# Editing a minibinder against anaerobic ribonucleoside-triphosphate reductase-activating protein

The target was the bacterial anaerobic ribonucleoside-triphosphate reductase-activating protein.

Target sequence: MRINSIKYNNSHVDGPGIRTVLFMQGCNIHCKGCQNKSTWDINKGKEVSIDDLVNELKQKVFNKKITISGGEPLVQKDELVKLIDRLAEEGFDIALYTGHTRDEVPPEIITKLKYLKTGNFIQELKTTIKPFVGSENQIFKEVSKDETTK

Starting binder sequence: MPRISKEEYERLYRKKTRQIDYNIRRFERLAEEAGDGSEEILKKIFARLDAQAERLYKMRESFAEEEEYERRHQ

The predicted pose of the binder on its target:
């Protein structure tokens, strides 16, 4: 899979707790005001095997809390499914950030997530009130508390 | 549930955010200076920071719920 970067054990703004953030490469949305434009071009970043990535995360993540973000993780949907399967097997607390709607997220991923953020950033709807979202159209929820995912 | 003004909440949130950021940077320095065999103690220290961040999230979640309720009924 192609990744942009990993920020280890240092984010309290990309989900509950202190999280490691994986920025996947590739984006097909290109929101106005995007702060991650280096993630847009799928031909940039670096290629890593899922096995090597999972092994690195197991060694370096102190609390097994990860947020998968980037450009748009669903651009690499098949690789994303494989990664989430492996991380769930390893007991990771997994948050997924996507600019797509919940209906566009593969159902097999949803059952393995603790948190899901959906919706693209819209500058005109910018908010500072809702947890972990940048604009009012975005939704961040704990998956076990979402009645539609039981 | 929030019992303070939006302005007081924002001041408190910024203060606690700065505290967490400072503590994360201190932890990173401790981890760099620690030798092999310190992993168990580093994980315990990190767990306390993680819990601090979890409490900040819960505070923000509670304030956001109260703000939404008041907007609908004011």

All structures and binding outcomes described here came from computation, and none was measured.

## E28Q/F46L

The binder's Glu28, in helix 1, only grazed target Asn10, while its Phe46, in helix 2, packed against target Asn9, Ile18, Phe62 and Asn63. With E28Q/F46L introduced, binding was predicted to improve, and this candidate became the running best.

Gln28 hydrogen-bonded to the backbone of target Tyr8 and Asn9, and Leu46 kept the phenylalanine's partners. Binder Leu42 and Ala53 newly reached target Phe62 and Ile18, respectively. An amide can donate hydrogen bonds where a carboxylate cannot, and leucine may have allowed closer packing, but neither edit was tested alone.

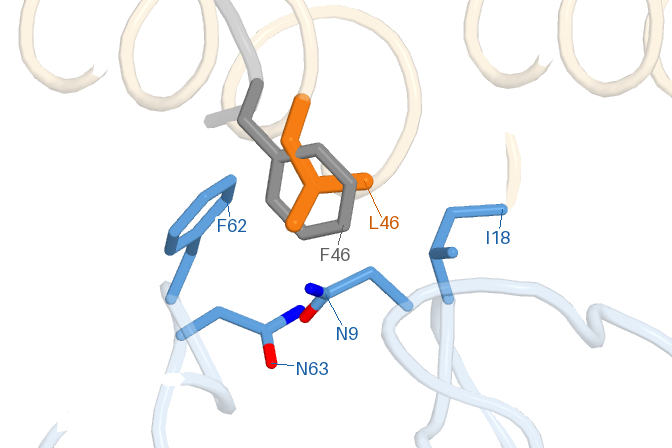
F46L beside target Asn9, Ile18, Phe62 and Asn63, with the old side chain in gray, the new one in orange and target residues in blue. Throughout, dashed lines are the polar contacts of just the one model drawn; the text goes by what most predictions agree on, which may be fewer bonds.

## Y13T

The binder's Tyr13, in helix 1, had no stable contact with the target. Relative to the running best, predicted binding improved with Y13T, and the edit was carried forward.

Thr13 made no stable contact either. However, binder Tyr9 now packed against target Ile129 and hydrogen-bonded to its backbone, and binder Tyr57 gained contact with target Phe140. The benefit was probably indirect, with removal of a bulky ring letting nearby residues settle.

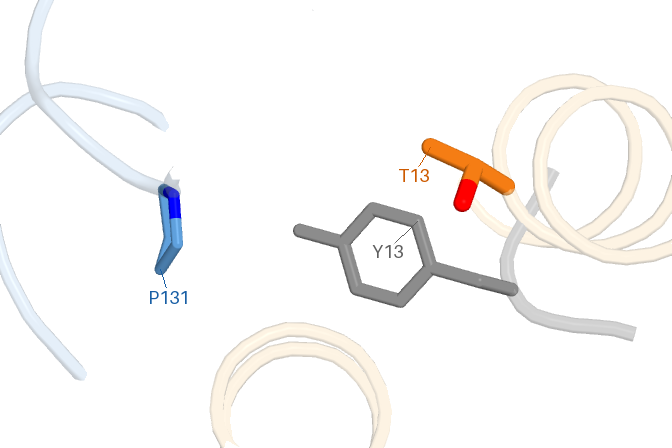
Y13T shown with target Pro131.

## E10R/R60Q/F63Y

In helix 1, binder Glu10 brushed target Thr128 and Ile129. In helix 2, Arg60 hydrogen-bonded to the backbone of target Thr128 and lay against Pro131, while Phe63 rested on target Ile129. The E10R/R60Q/F63Y candidate was predicted to bind about as strongly as the running best and was not kept.

Gln60 and Tyr63 preserved the packing. The hydrogen bond from position 60 disappeared, but Arg10 formed one to target Thr128, so loss and gain may have canceled.

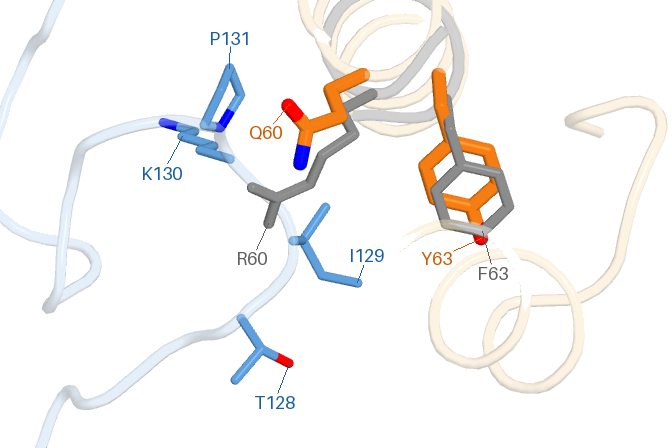
R60Q and F63Y beside target Thr128, Ile129, Lys130 and Pro131.

## Y9F/E10M/A53Q

Binder Tyr9 held target Ile129 by packing and a backbone hydrogen bond, and neighboring Glu10 lightly touched target Thr128 and Ile129. Binder Ala53, in helix 2, sat against target Gly17 and Ile18. Y9F/E10M/A53Q was predicted to lower affinity sharply and was dropped.

Phe9, lacking the hydroxyl, lost its hold, although Met10 packed on target Ile129. Gln53 hydrogen-bonded to the backbone of target His12 and Gly17, but binder Thr17, Arg60 and Phe63 each lost an interaction. The missing hydroxyl or crowding at position 53 could have been responsible.

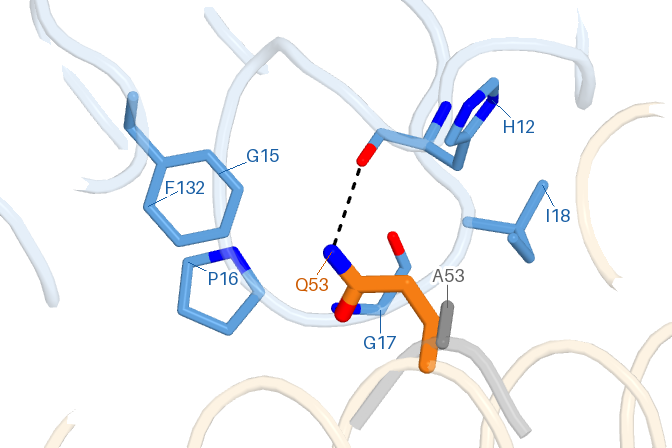
A53Q among target His12, Gly15, Pro16, Gly17, Ile18 and Phe132.

## F27L

The binder's Phe27, in helix 1, packed against target Phe62. The model suggested that F27L left affinity far lower than before, so phenylalanine stayed.

Leu27 made no lasting target contact, and binder Leu42 also lost target Phe62. The phenyl ring probably organized a small hydrophobic cluster that leucine could not complete.

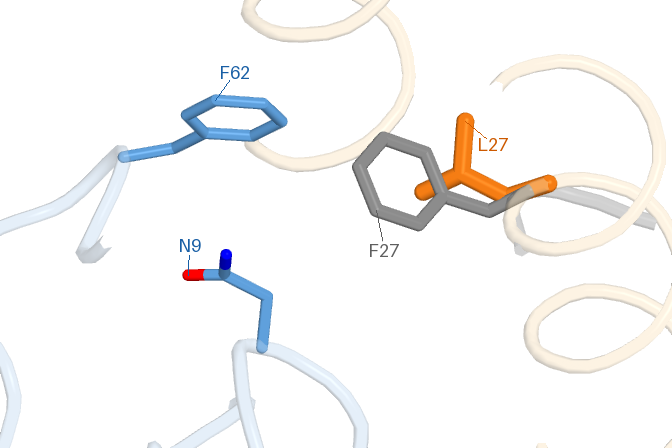
F27L beside target Asn9 and Phe62.

## I24T

Binder Ile24, in helix 1, lay against target Asn10, His12 and Ile18. Introducing I24T weakened predicted binding, and the edit was discarded.

Thr24 retained only target Asn10. The likely cost was placing a polar hydroxyl in a sheltered spot without a hydrogen bond to the target to compensate.

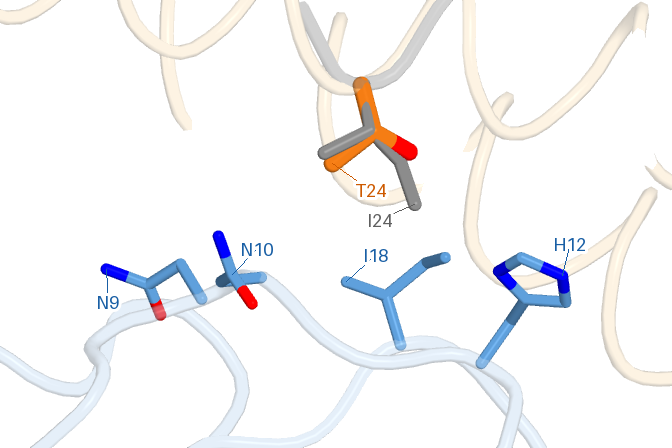
I24T beside target Asn9, Asn10, His12 and Ile18.

## E61M

The binder's Glu61, in helix 2, made only glancing contact with target Pro131. Against the running best, modelled binding was essentially unchanged by E61M, which was not adopted.

Met61 did pack on the proline, but a hydrophobic contact at this apparently peripheral position seemed to be worth little.

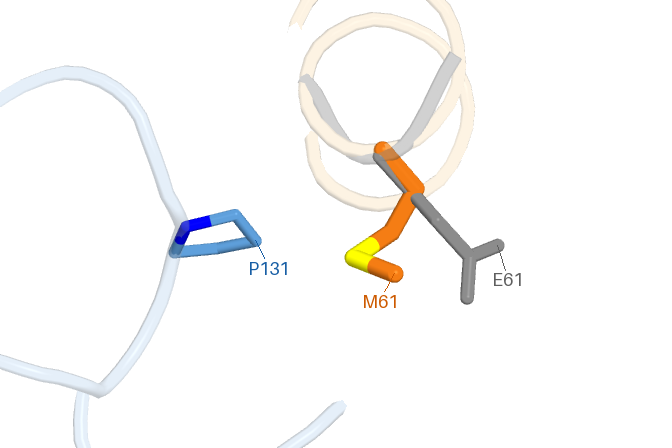
E61M next to target Pro131.

## D50Y

Binder Asp50, in helix 2, packed against target Gly17 and Lys65, hydrogen-bonded to the Ile18 backbone and formed a salt bridge with Lys65. The D50Y candidate was predicted to bind far more weakly than the running best and was set aside.

It could not be placed on the target with confidence, so its contacts were unknown. Tyrosine removed the negative charge and was probably too large for the site.

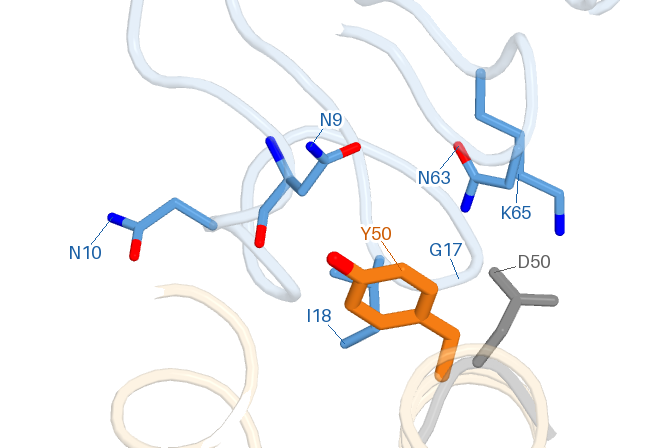
D50Y, laid onto the earlier design's pose, with target Asn9, Asn10, Gly17, Ile18, Asn63 and Lys65.

## I24V

The running best still had Ile24 against target Asn10, His12 and Ile18. I24V came out as roughly affinity-preserving in the prediction, and isoleucine was retained.

Like threonine, Val24 touched only target Asn10, so the contacts did not explain their different outcomes. The two side chains are similar in size and shape, which suggested that staying nonpolar mattered more here than reach.

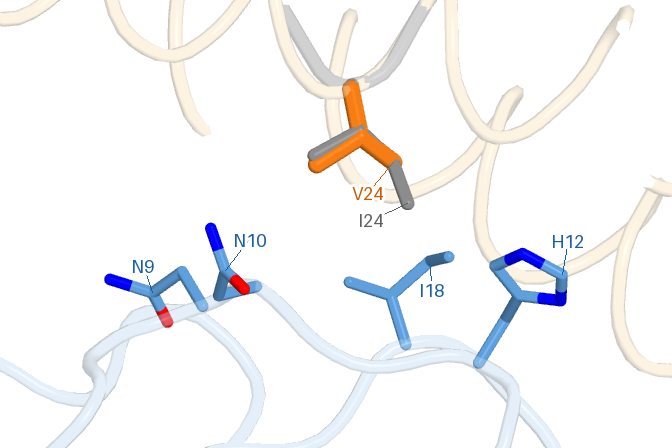
I24V beside target Asn9, Asn10, His12 and Ile18.

## I20T

Binder Ile20, in helix 1, packed against target His12. According to the model, I20T left affinity lower than before, and it was not carried forward.

Thr20 still touched the histidine, and binder Glu10 even gained a hydrogen bond to target Thr128, so no lost contact accounted for the decline. A smaller, more polar side chain may have covered the ring less well.

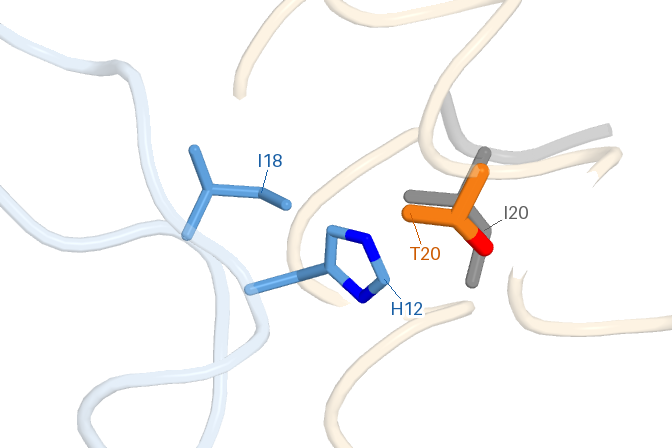
I20T beside target His12 and Ile18.

## I24T/D50N/E61P

Binder Ile24 touched target Asn10, His12 and Ile18, Asp50 bridged the target's Ile18 backbone and Lys65, and Glu61 grazed target Pro131. With I24T/D50N/E61P introduced, binding was expected to weaken greatly, and the running best stood.

Asn50 kept the backbone hydrogen bond but lost the salt bridge, Thr24 reached only target Asn10, and Pro61 had no stable contact. Binder Tyr9 and Arg60 lost their hydrogen bonds to target Ile129 and Thr128. I24T had been unfavorable alone, and the lost charge and a proline within helix 2 plausibly added to the damage.

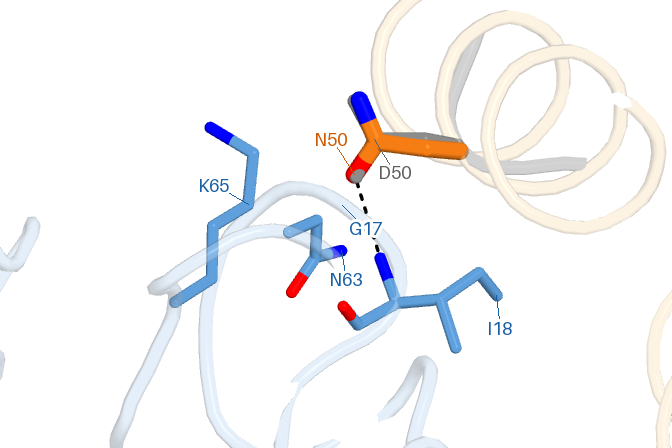
D50N beside target Gly17, Ile18, Asn63 and Lys65.

## D21S/E61K

Binder Asp21, in helix 1, hydrogen-bonded to target His12, while Glu61 lightly touched target Pro131. Relative to the running best, computed binding held about level with D21S/E61K, and the pair was not kept.

Ser21 maintained the hydrogen bond, and the backbone of binder Thr17 added one to the same histidine. Lys61 only brushed target Glu142. A small hydroxyl apparently could stand in for the carboxylate.

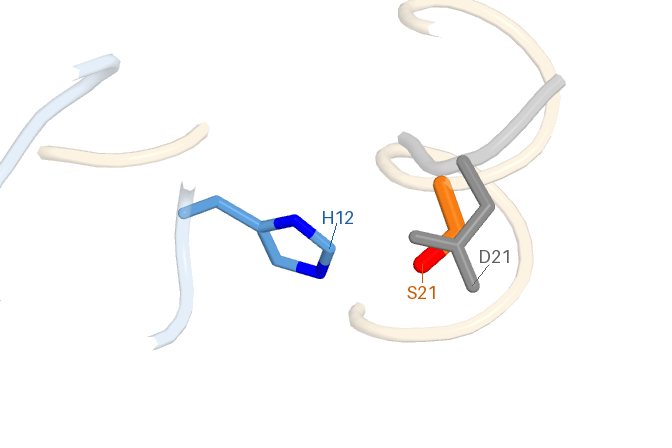
D21S next to target His12.

## T17H/L49I/E61K

Binder Thr17, in helix 1, packed on target His12. In helix 2, Leu49 packed on target Ile18, and Glu61 grazed target Pro131. The T17H/L49I/E61K candidate was predicted to bind more strongly than the running best and replaced it.

His17 both packed against target His12 and hydrogen-bonded to it, Ile49 stayed on target Ile18, and Lys61 formed a salt bridge with target Glu142. Binder Glu10 gained a hydrogen bond to target Thr128, and Asp21 packed on His12 as Ile24 left it. The new polar pairings were plausible contributors, but E61K had brought no gain alongside D21S, and no edit here was isolated.

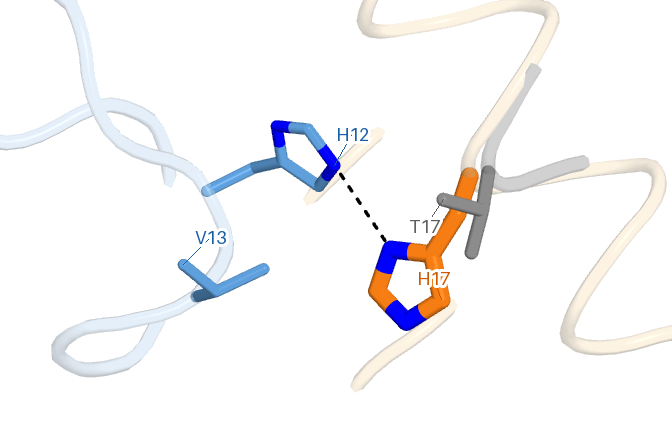
T17H beside target His12 and Val13.

## E10S/D50H

In the new running best, Glu10 hydrogen-bonded to target Thr128, and Asp50 engaged target Gly17, Ile18 and Lys65. E10S/D50H was affinity-lowering in the model and was rejected.

Ser10 lost contact with the target. His50 kept the packing and the hydrogen bond to the Ile18 backbone, but neither it nor binder Glu54 formed a salt bridge with target Lys65. Binder Gln28 also lost its bond to target Asn9. The lost charge pairing was a likely cause, though both edits could have contributed.

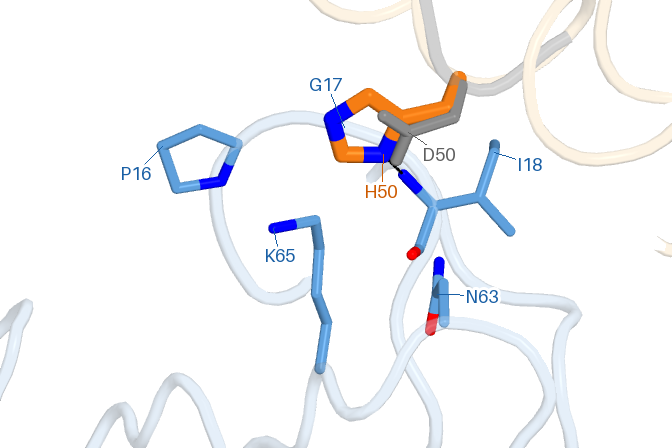
D50H, from E10S/D50H, among target Pro16, Gly17, Ile18, Asn63 and Lys65.

## Q28R/A53N

Binder Gln28 hydrogen-bonded to the backbone of target Tyr8 and Asn9, and Ala53 sat against target Gly17 and Ile18. The model indicated that Q28R/A53N left affinity lower than before, so neither edit was kept.

Arg28 bonded to target Asn10 instead. Asn53 hydrogen-bonded to the backbone of target His12 and Gly17 but left Ile18, and binder His17 lost its bond to His12. As with Gln53, new bonds came with losses nearby, hinting that this position had little spare room, although the edit at 28 may also have mattered.

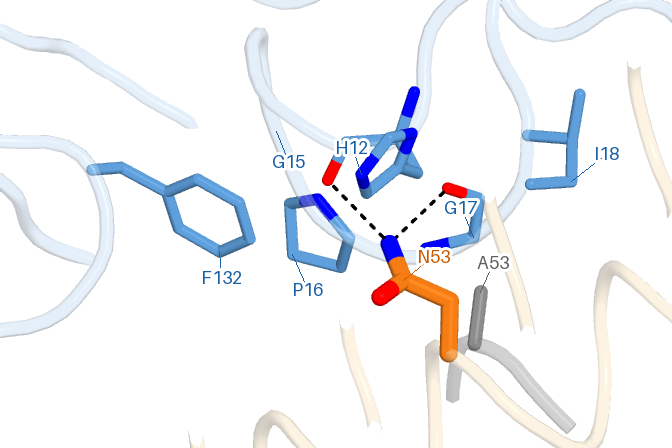
A53N among target His12, Gly15, Pro16, Gly17, Ile18 and Phe132.

## F27Y/Y57W

Binder Phe27 packed against target Asn9 and Phe62. Binder Tyr57, in helix 2, lay among target Pro16, Pro131, Phe132 and Phe140 and hydrogen-bonded to Glu142. Introducing F27Y/Y57W weakened predicted binding, and the running best was unchanged.

Tyr27 only skimmed its partners. Trp57 reached target Tyr115 but gave up Phe140 and the bond to Glu142. Either change could have been costly, since aromatic residues differ in shape and hydrogen bonding.

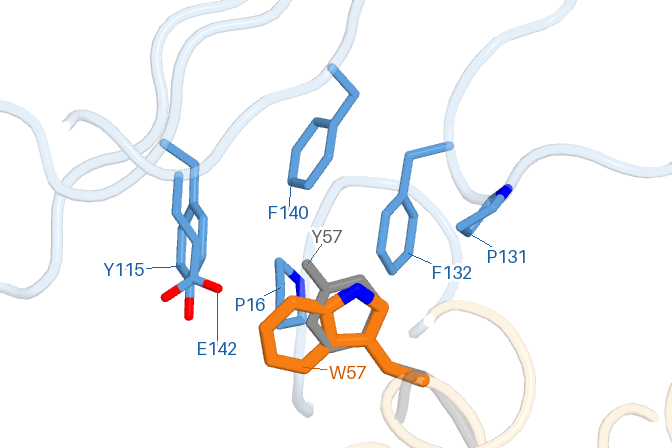
Y57W among target Pro16, Tyr115, Pro131, Phe132, Phe140 and Glu142.

## D50H

Binder Asp50 packed against target Gly17, Ile18 and Lys65, with a hydrogen bond to the Ile18 backbone and a salt bridge to Lys65. Compared with the running best, predicted binding deteriorated with D50H alone, and aspartate stayed.

His50 again preserved the packing and hydrogen bond, while the salt bridges from binder positions 50 and 54 vanished. This edit was thus harmful without E10S, probably because target Lys65 lost its acidic partners.

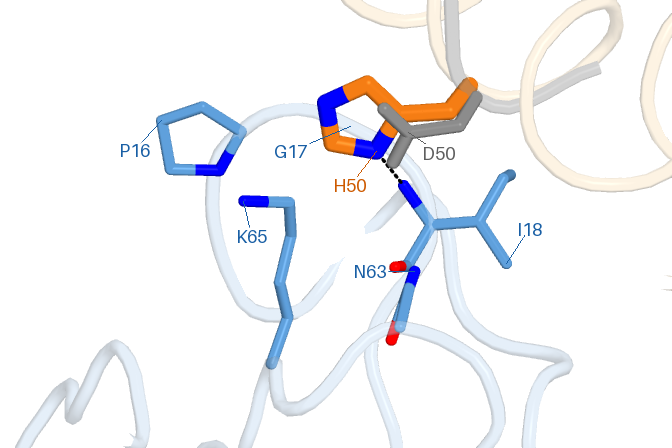
D50H alone, among target Pro16, Gly17, Ile18, Asn63 and Lys65.

## D50A/K61F

Binder Asp50 and Lys61 formed salt bridges with target Lys65 and Glu142, respectively. The D50A/K61F candidate was computed to bind more weakly than the running best and was dropped.

Both bridges disappeared. Ala50 made only faint contact with target Gly17 and Ile18, Phe61 packed on target Pro131 and Phe132, and contacts around target His12 were rearranged. The added hydrophobic packing apparently could not make up for the lost polar interactions.

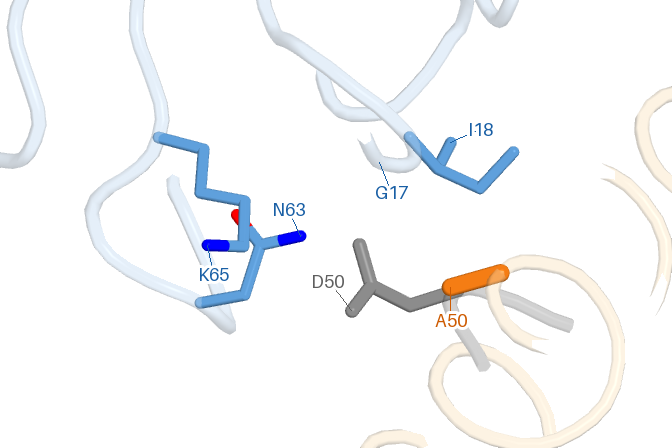
D50A beside target Gly17, Ile18, Asn63 and Lys65.

## D21S/D36A/E67Y

Binder Asp21 now packed on target His12, while Asp36, in the loop, and Glu67, in helix 2, had no stable target contacts. D21S/D36A/E67Y was predicted to be about affinity-preserving and was not adopted.

Ser21 hydrogen-bonded to target His12, and Ala36 stayed clear of the target. Tyr67 packed on target Ile129, and binder Glu68 on target Lys130. These additions at the edge of the interface seemed to count for little.

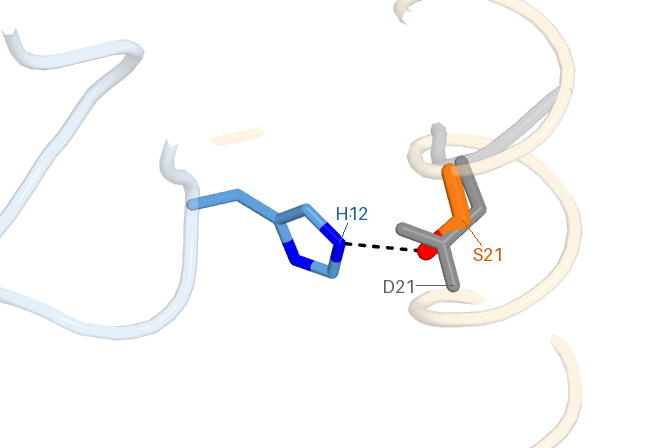
D21S, from D21S/D36A/E67Y, next to target His12.

## The overall best design

The best design came from the T17H/L49I/E61K candidate and carried Y13T/T17H/E28Q/F46L/L49I/E61K relative to the start. It was predicted to bind far better than the starting binder, with a confidently modelled interface.

Final sequence: MPRISKEEYERLTRKKHRQIDYNIRRFQRLAEEAGDGSEEILKKILARIDAQAERLYKMRKSFAEEEEYERRHQ

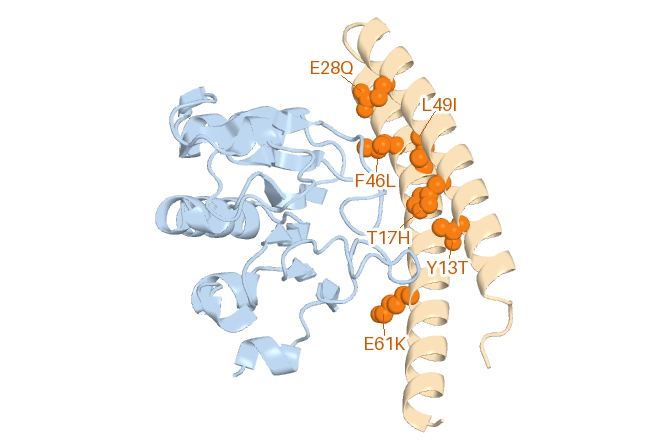
The whole final complex, with the target in pale blue, the binder in pale orange and side chains that differ from the start as orange spheres.

## What the predictions favored

The predictions favored a compact acid at binder position 50, bonding to the target's Ile18 backbone and joining binder Glu54 at target Lys65. They also favored a hydrophobic core, with binder Phe27, Leu42 and Leu46 around target Phe62, isoleucine or valine at 24, and Ile20 against target His12.

Binder Tyr57 filled the patch formed by target Pro16, Pro131, Phe132 and Phe140, while Tyr9 and Arg60 held the backbone of target Thr128 and Ile129. Threonine was preferred to tyrosine at binder position 13, apparently indirectly. Binder Gln28 at the target's Tyr8 and Asn9 backbone, His17 at target His12 and Lys61 at target Glu142 all belonged to improved candidates, but only in combination with other edits.

The changes to avoid were replacing Asp50, especially with tyrosine, putting leucine at 27, and putting threonine at 20 or 24. Larger residues at 53, phenylalanine at 9, tyrosine at 27, tryptophan at 57 and proline at 61 were also suspect, though tested only alongside other edits. Extra hydrophobic contacts at the rim brought no predicted gain.